# A nanobody against a bacterial DM2 domain protein

The target was a bacterial DM2 domain-containing protein, whose sequence here may represent just one domain. The binding site lay mostly on helices, which supplied Arg37, Ser38, Thr41, Lys42, Trp45, Lys49, Met80, Phe81, Thr84, Ala85 and Asn88. Loops added Leu16, Gln54, Lys59 and Arg60.

Target sequence: MMATAKKSSSGKGKGLAAEVQPSPDLSAVIGSKPMPRSEVTKKVWDYIKANGLQDQQNKRMINADENLKKIFGGKKQVSMFEMTALVNKHLSNT

The binder was a 113-residue nanobody, numbered here sequentially like the target, without an antibody numbering scheme.

Starting nanobody: QVQLQESGGGLVQPGGSLRLSCAASGTYVWKMLSGWYRQAPGKERELVASIIVTDQHLYAESVEGRFTISRDNVKNTLYLQMNSLKPEDTAMYYCRDYVYLSWGQGTQVTVSS

Folding the sequences together gives this model.
């Protein structure tokens, strides 16, 4: 019996390479092009390093500039662990 | 999502040592931020150790000086060396990925005489 139905793969990500769309607010930090989550992570951390936003005394904390404040829900400082969850809320599947 | 597999748990006497491993599918999962967590019965999951951006290591106060986190980027594996184990270290230990926000399935560590 020949297979008469095609496998459905709609709505599934493409594994670790699946691209996500940054929100308008996150795009100010990492750009607006869809990209894999690994690239989101790299660009967010590159931005933090380039702008000196890791707190010097409590190095687990990230200080918000005006761009990150929009991602942090108005908070001026969050832990880097908390930040990853906040950034995730600004990504959508493509 | 990334697949995470912890191993290396077991039963050990107080004062003993164990080395936990967390293998990840996919490259550079541990590069920017990583964490080992533990959960004892009836308690919330707590951070035990992390390698953070800038390659600094963070430890919970209760394990500092006894536990060492490390990673091997060739094997894409995160490690936790646990020395001088105490009964209060008994817990399920989990690794956490911060790129894909995944948890491993856990490996049990039991410290008893």
């Amino acid at each position: 019996m020949m297979a008469t139905a095609k496998k459905s793969s709609s709505g599934k990500g493409k594994g670790l390479a699946a691209e996500v769309q940054p929100s308008p607010d996150l795009s100010a930090v990492i750009g607006s092009k869809p990209m894999p989550r690994s690239e989101v992570t790299k660009k967010v951390w590159d931005y933090i390093k380039a702008n000196g936003l890791q707190d010097q005394q409590n190095k687990r904390m990230i200080n918000a500039d005006e761009n990150l404040k929009k991602i942090f829900g108005g908070k001026k400082q969050v832990s880097m662990f908390e930040m990853t969850a906040l950034v995730n809320k600004h990504l959508s599947n493509t | 999502q990334v697949q995470l597999q912890e191993s290396g748990g077991g039963l050990v006497q107080p004062g003993g040592s164990l080395r936990l491993s967390c293998a990840a599918s996919g490259t550079y999962v541990w590069k920017m931020l990583s964490g080992w967590y533990r959960q004892a019965p009836g308690k919330e999951r707590e951070l035990v150790a992390s390698i953070i951006v800038t390659d600094q290591h963070l430890y919970a106060e209760s394990v500092e000086g006894r536990f060492t986190i490390s990673r091997d980027n060739v094997k894409n594996t995160l490690y936790l060396q646990m020395n001088s184990l105490k009964p209060e270290d008994t817990a399920m230990y989990y690794c956490r990925d911060y790129v894909y926000l995944s948890w491993g399935q856990g490996t049990q560590v039991t410290v008893s005489s």

Every structure and outcome below was computed, and none was checked by experiment. Each variant was compared with the parent sequence, meaning the best design up to that point, and its substitutions were carried forward only if it became the new parent.

## CDR2 and the surface around Trp45

The first variant changed Val53 to Leu in the binder's CDR2, where the valine rested against the target's Trp45. With this substitution, the nanobody was predicted to bind much less strongly. Leu53 kept the Trp45 contact and extended to the target's Lys49. The longer side chain may have fitted awkwardly in these surroundings, though the contacts alone did not explain the loss.

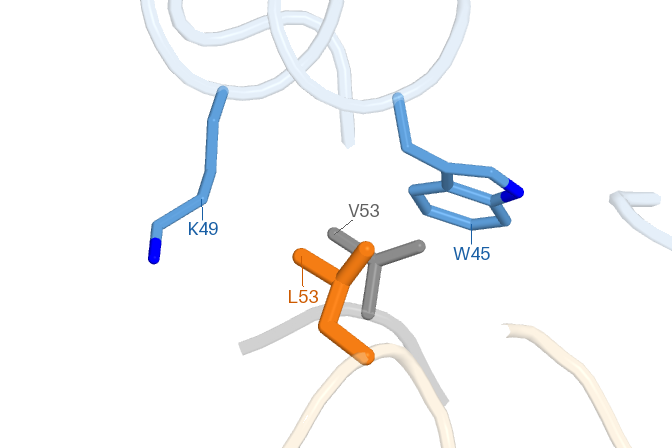
Val53 to Leu beside target Trp45 and Lys49, with the old binder laid onto the new pose, the old side chain gray, the new one orange and target residues blue. The close-ups each come from a single predicted structure, whose polar contacts are dashed; the description keeps to bonds found in a majority of the models.

Next came Thr54 to Asp, at a CDR2 position that only grazed the target's Gln54. Predicted binding trailed that of the parent sequence, even though Asp54 formed a salt bridge with the target's Lys49. An exposed charge pair may barely repay the cost of displacing water from both partners.

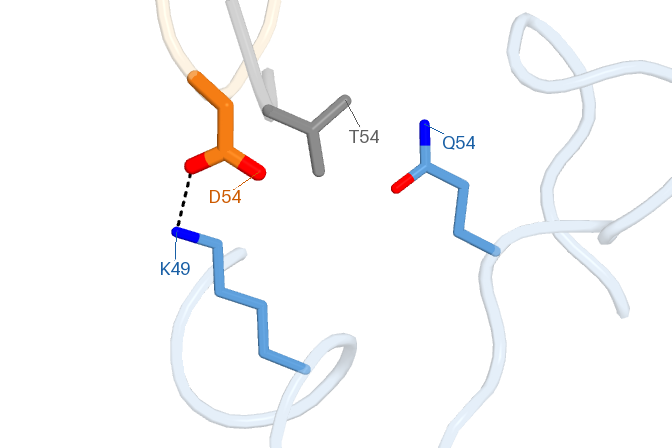
Thr54 to Asp, with target Lys49 and Gln54.

## The binder's contacts near Arg60 and Lys59

One variant combined Lys31 to Tyr in CDR1 with His57 to Ile and Leu58 to Tyr in CDR2. Lys31 and His57 had no consistent partner, while Leu58 lay against the target's Arg60 and Phe81. The prediction flagged a large loss of affinity. The binder could not be placed reliably, so no new contacts could be read.

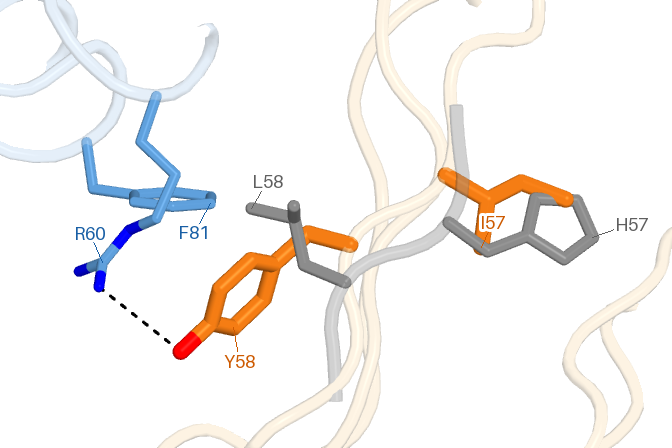
Leu58 to Tyr and His57 to Ile, with target Arg60 and Phe81.

Leu58 to Tyr was then made alone, replacing that same leucine beside Arg60 and Phe81. On this change, the binder was expected to hold the target far more weakly. Tyr58 lay along Arg60 and hydrogen-bonded to it, but no longer touched Phe81. The nonpolar contact was probably worth more than the new bond, and this substitution could have accounted for the preceding result too.

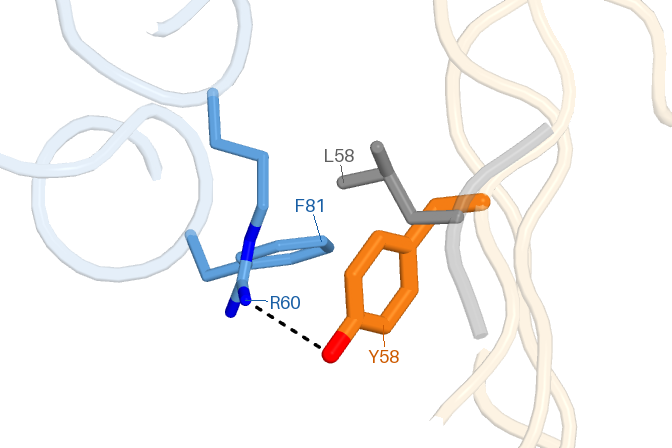
Leu58 to Tyr, with target Arg60 and Phe81.

Lys31 to Tyr and Leu58 to Tyr were next joined by Ile52 to Val. Lys31 lacked a stable contact, Leu58 touched Arg60 and Phe81, and Ile52 in CDR2 met the target's Lys59 and Met80. Modelled binding fell far behind the parent's, and the pose was uncertain. With Tyr58 present, little could be inferred about the other changes.

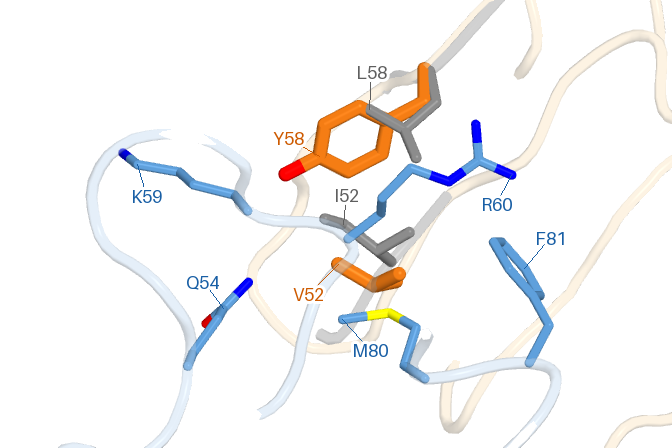
Leu58 to Tyr and Ile52 to Val, laid onto the parent's pose, with target Lys59, Arg60, Met80 and Phe81.

Another variant made Val53 to Leu, Gln56 to Leu and Leu58 to Tyr, all in CDR2. The original residues touched the target's Trp45, its Lys59, and its Arg60 and Phe81, respectively. The calculation pointed to a steep drop in affinity, with no dependable binding geometry. Leu53 and Tyr58 had each been unfavorable alone, so the role of Leu56 remained open.

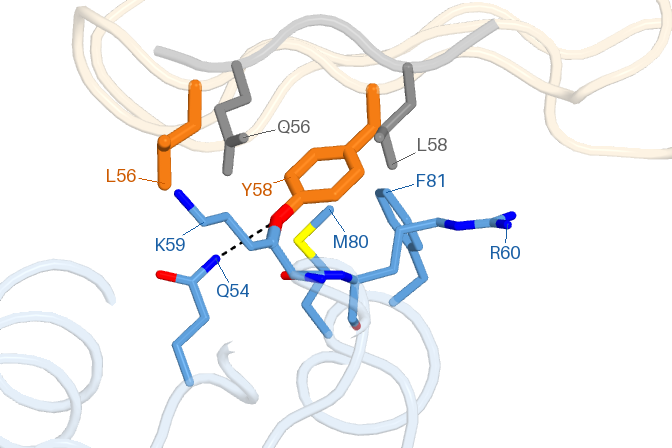
Leu58 to Tyr and Gln56 to Leu, with target Gln54, Lys59, Arg60 and Phe81.

Met32 to Asn, Ile52 to Val and Gln56 to Leu followed. Met32 in CDR1 covered the target's Thr41 and Trp45, Ile52 met Lys59 and Met80, and Gln56 leaned on Lys59. So altered, the nanobody was predicted to bind much more weakly, and its position was unresolved. A short polar asparagine may have been a poor cover for the tryptophan ring, but that change was not isolated.

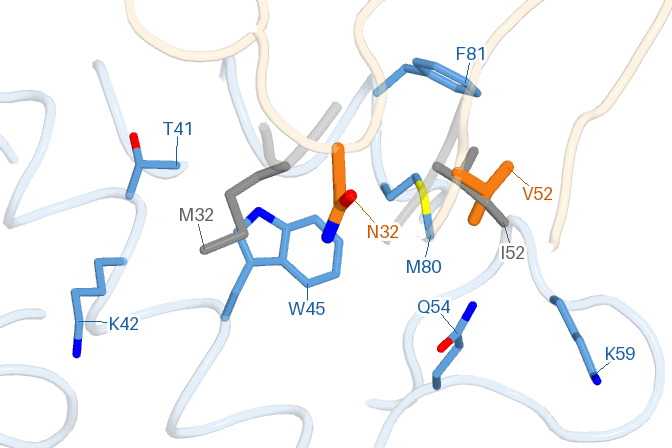
Ile52 to Val and Met32 to Asn, laid onto the parent's pose, with target Thr41, Trp45, Lys59 and Met80.

## Around Phe81 and the neighboring helical surface

Tyr28 to Leu, Leu58 to Arg and Leu101 to Phe spanned all three binding loops. Tyr28 made no lasting contact, Leu58 adjoined Arg60 and Phe81, and Leu101 in CDR3 touched the target's Asn88. Computed binding lagged far behind the parent's, and no trustworthy complex emerged. Repulsion between the binder's Arg58 and the target's Arg60 was one possible cause.

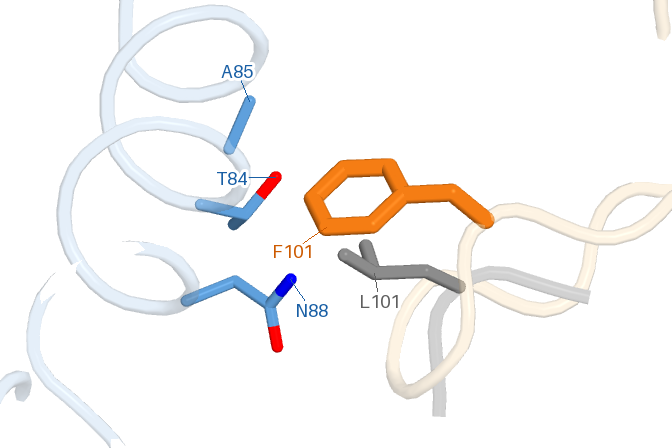
Leu101 to Phe, laid onto the parent's pose, with target Thr84, Ala85 and Asn88.

Ser50 to Asn altered a small CDR2 residue that sat against the target's Phe81. The model signalled a major affinity loss and could not settle on a placement. Because this was the only substitution, it suggested that the space beside the ring had little tolerance for a larger polar group.

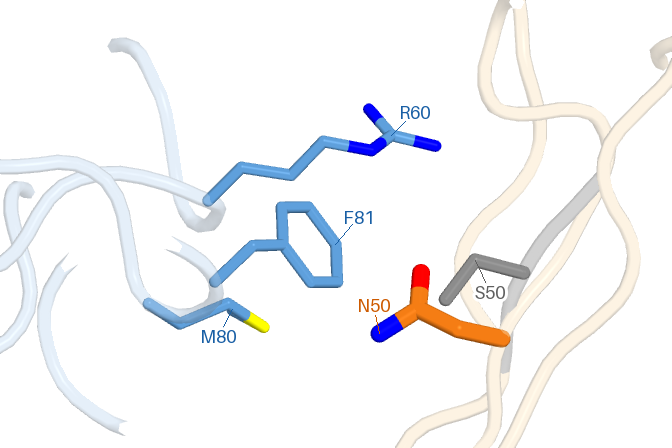
Ser50 to Asn, with target Arg60, Met80 and Phe81.

The next combination was Gly26 to Ala, Ser50 to Arg and Val99 to Leu. Gly26 in CDR1 brushed the target's Leu16, Ser50 faced Phe81, and Val99 in CDR3 contacted Arg37, Ser38 and Thr41. With these changes, much weaker binding was expected, and the pose was unreliable. Arginine might have crowded Phe81, as inferred for asparagine, although the other substitutions could also have contributed.

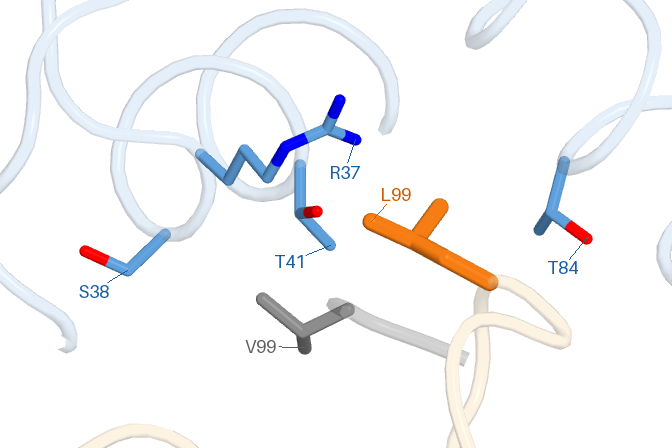
Val99 to Leu, laid onto the parent's pose, with target Arg37, Ser38, Thr41 and Thr84.

Leu33 to Lys, Ser34 to Asn and Leu58 to Val all involved neighbors of the target's Phe81. In CDR1, Leu33 touched both that ring and Met80, while Ser34 only skimmed the ring. Leu58 also reached Arg60. Predicted binding fell well short of the parent's, without a clear docking arrangement. Burying a lysine charge against nonpolar residues would plausibly be costly, but its share could not be separated.

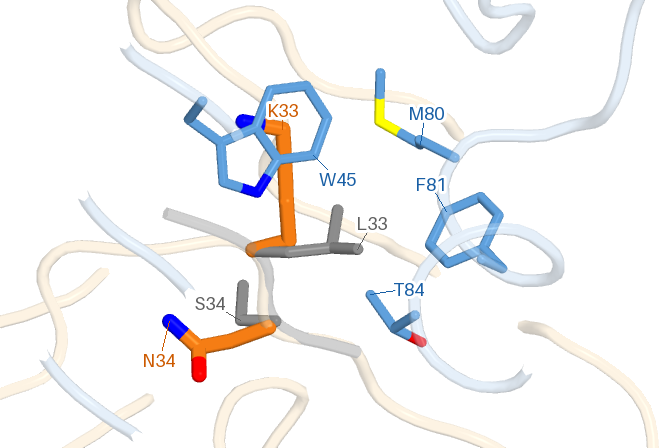
Leu33 to Lys and Ser34 to Asn, laid onto the parent's pose, with target Trp45, Met80, Phe81 and Thr84.

Ser50 to Lys, Val53 to Asn and Leu58 to Phe replaced the binder's contacts with Phe81, with Trp45, and with Arg60 and Phe81, respectively. The forecast was a large decline in affinity, and the new contacts could not be assigned. The result fitted limited room at position 50, though a polar residue facing Trp45 or a ring at position 58 could also have mattered.

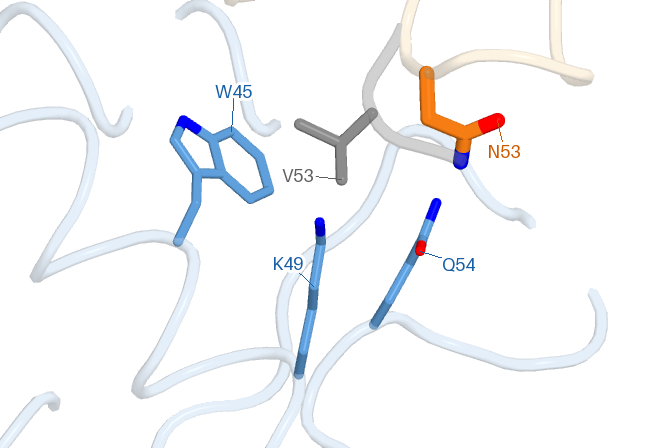
Val53 to Asn, laid onto the parent's pose, with target Trp45, Lys49 and Gln54.

## The rim and center of the interface

Gln56 to Leu was made by itself, at the CDR2 position lying against the target's Lys59. Carrying this substitution, the nanobody was predicted to bind far less tightly, and no convincing pose was found. A polar amide may suit this charged loop better than a purely nonpolar side chain, but the contacts offered no firm explanation.

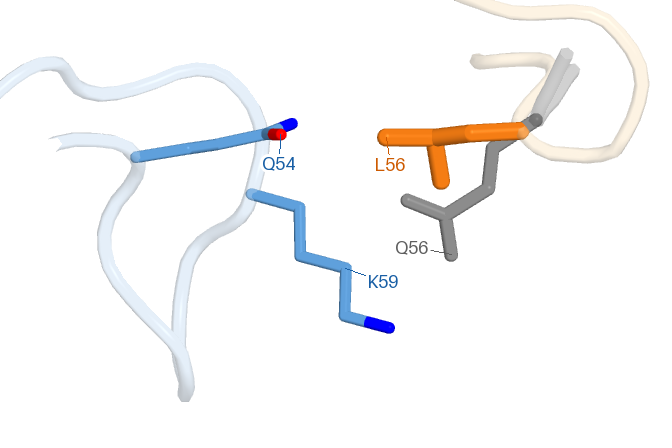
Gln56 to Leu, laid onto the parent's pose, with target Gln54 and Lys59.

Leu33 to Ile, Ser34 to Gly and Leu101 to Ile were chemically modest changes. Leu33 met the target's Met80 and Phe81, Ser34 lightly touched Phe81, and Leu101 met Asn88. Modelled binding was far below the parent's, and the complex was poorly defined. Isoleucine branches closer to the backbone than leucine, and glycine adds flexibility, so either kind of change might have disturbed the fit.

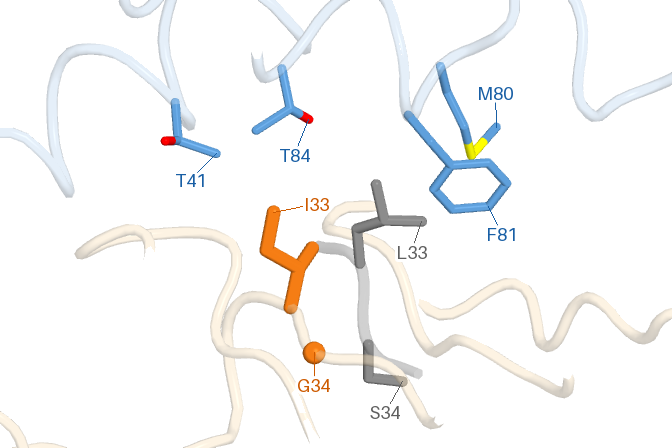
Leu33 to Ile and Ser34 to Gly, with target Thr41, Met80, Phe81 and Thr84.

Lys31 to Tyr, Val53 to Leu and Thr54 to Asp were then combined. Lys31 had no regular partner, Val53 rested on Trp45, and Thr54 grazed the target's Gln54. The prediction flagged an affinity gain, and this variant became the parent sequence, carrying all three substitutions forward.

Tyr31 lay against the target's Thr41 and Lys42, while Leu53 touched Trp45, Gln54 and Met80. Asp54 had no persistent contact, unlike its earlier salt bridge. Elsewhere on the binder, Leu33 gained Trp45, Ile52 gained Phe81, and Met32 lost Thr41. These shifts suggested a slightly reseated nanobody, with Leu53 turned toward Met80 instead of Lys49. Tyr31 may have encouraged this, but it was never examined alone. The gain belonged to the combination, even though Leu53 and Asp54 had each lowered predicted binding separately.

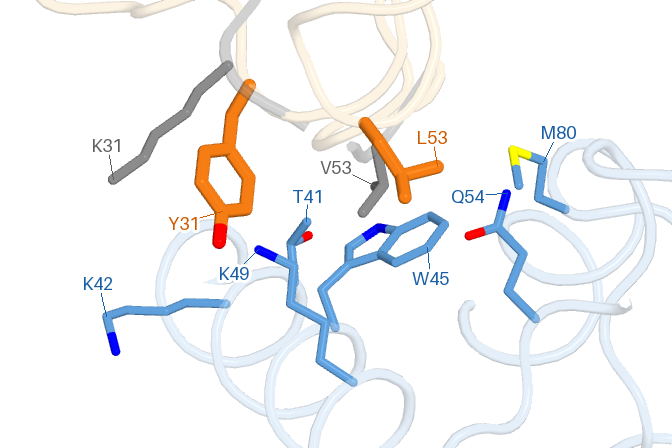
Val53 to Leu and Lys31 to Tyr, with target Thr41, Lys42, Trp45, Gln54 and Met80.

The new parent received Ile52 to Val, Gln56 to Leu and Tyr98 to Phe. Ile52 now touched the target's Met80 and Phe81, Gln56 just brushed Gln54 and Lys59, and Tyr98 in CDR3 lay against Phe81 and Thr84. With this set, the binder was expected to bind much less strongly.

Val52 touched Trp45 and Met80 but missed Phe81, Leu56 settled against Lys59, and Phe98 kept the tyrosine's partners. Met32 regained Thr41, but Leu53 lost Gln54 and Met80, and Leu58 lost Phe81. CDR2 appeared to have loosened its hold on the nonpolar center.

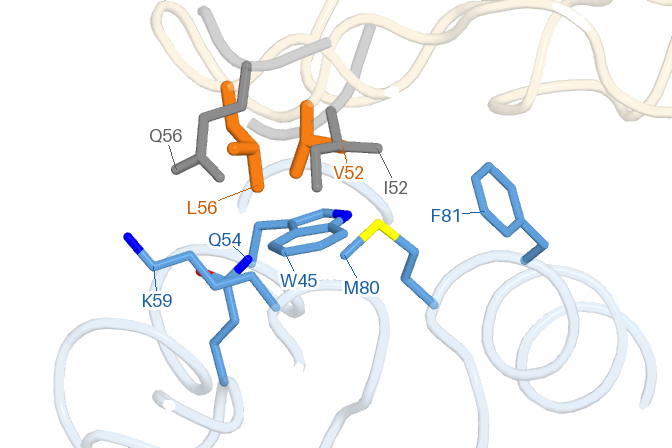
Ile52 to Val and Gln56 to Leu, with target Trp45, Gln54, Lys59, Met80 and Phe81.

Leu58 to Ala shortened the side chain that spanned the target's Arg60 and Phe81. Computed binding trailed the parent's by a wide margin. Ala58 only skimmed Arg60 and did not reach Phe81. Both the larger tyrosine and the smaller alanine had now lost that ring, suggesting that leucine's particular size and shape mattered.

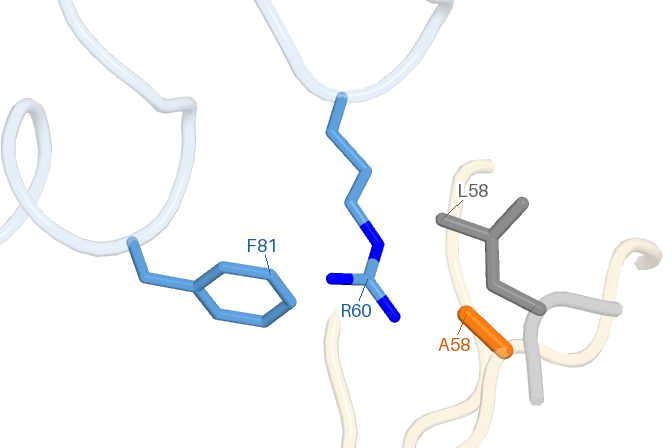
Leu58 to Ala, with target Arg60 and Phe81.

## CDR3 along the helices

Tyr98 to Phe, made alone, removed the hydroxyl from the ring that contacted the target's Phe81 and Thr84. The model indicated a gain in affinity, and the substitution was carried into the parent sequence. Phe98 touched the same residues, so the contacts did not explain the improvement. The hydroxyl had shown no hydrogen bond to the target, and removing it may have avoided burying an unpaired polar group. The earlier loss with Phe98 therefore more likely arose from Val52, Leu56 or both.

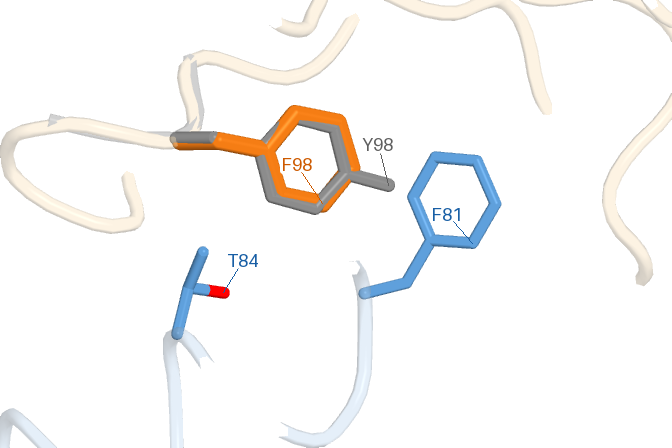
Tyr98 to Phe, with target Phe81 and Thr84.

Gln56 to Leu was also combined with Val99 to Thr and Leu101 to Asn. Gln56 lightly touched the target's Gln54 and Lys59, Val99 met Arg37 and Thr41, and Leu101 met Thr84 and Asn88. So modified, the nanobody was predicted to bind far more weakly, with no reliable pose. More polar CDR3 residues may have weakened the packing, but Leu56 had already been unfavorable alone in the starting design.

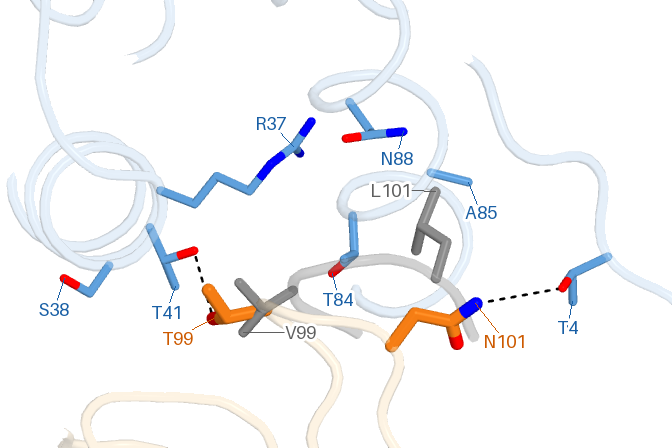
Val99 to Thr and Leu101 to Asn, with target Arg37, Thr41, Thr84 and Asn88.

## The interface as a whole

The best design carried Lys31 to Tyr, Val53 to Leu, Thr54 to Asp and Tyr98 to Phe. It was predicted to bind far better than the starting nanobody, and its interface was modelled with confidence.

Final nanobody: QVQLQESGGGLVQPGGSLRLSCAASGTYVWYMLSGWYRQAPGKERELVASIILDDQHLYAESVEGRFTISRDNVKNTLYLQMNSLKPEDTAMYYCRDFVYLSWGQGTQVTVSS

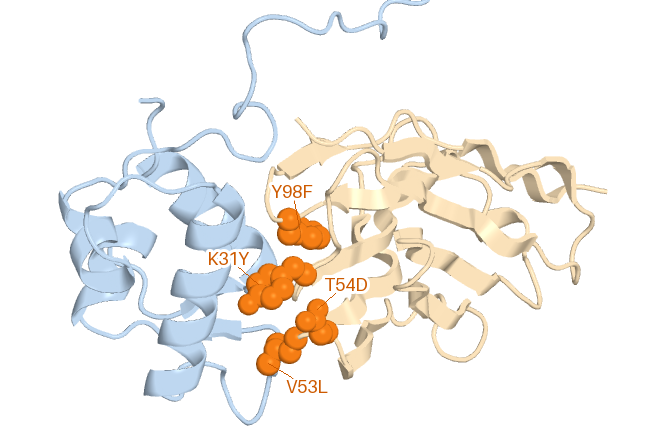
The final complex, with the target pale blue, the binder pale orange and the side chains that differ from the start as orange spheres.

The predictions favored close, mostly nonpolar packing around the target's Trp45, Met80 and Phe81. The binder's Met32, Leu33 and Leu53 covered Trp45, while Leu33, Ile52 and Leu53 met Met80. Phe81 was surrounded by Leu33, the framework residue Leu47, Ser50, Ile52, Leu58 and Phe98. Here the models preferred a small residue at position 50, leucine at 58, and an aromatic ring without a hydroxyl at 98.

Around this center, the binder's Tyr31 covered the target's Thr41 and Lys42, Val99 met Arg37 and Thr41, and Leu101 met Thr84 and Asn88. Tyr100 lay against Leu16 and Arg37 and hydrogen-bonded to the Leu16 backbone, though it was never varied. Tyr31, Leu53 and Asp54 were supported only as a set.

The predictions argued against enlarging position 50, replacing Gln56 with leucine, or giving up contact with Phe81 for a polar bond at the rim. Above all, they favored side chains shaped to keep that ring and its nonpolar neighbors covered.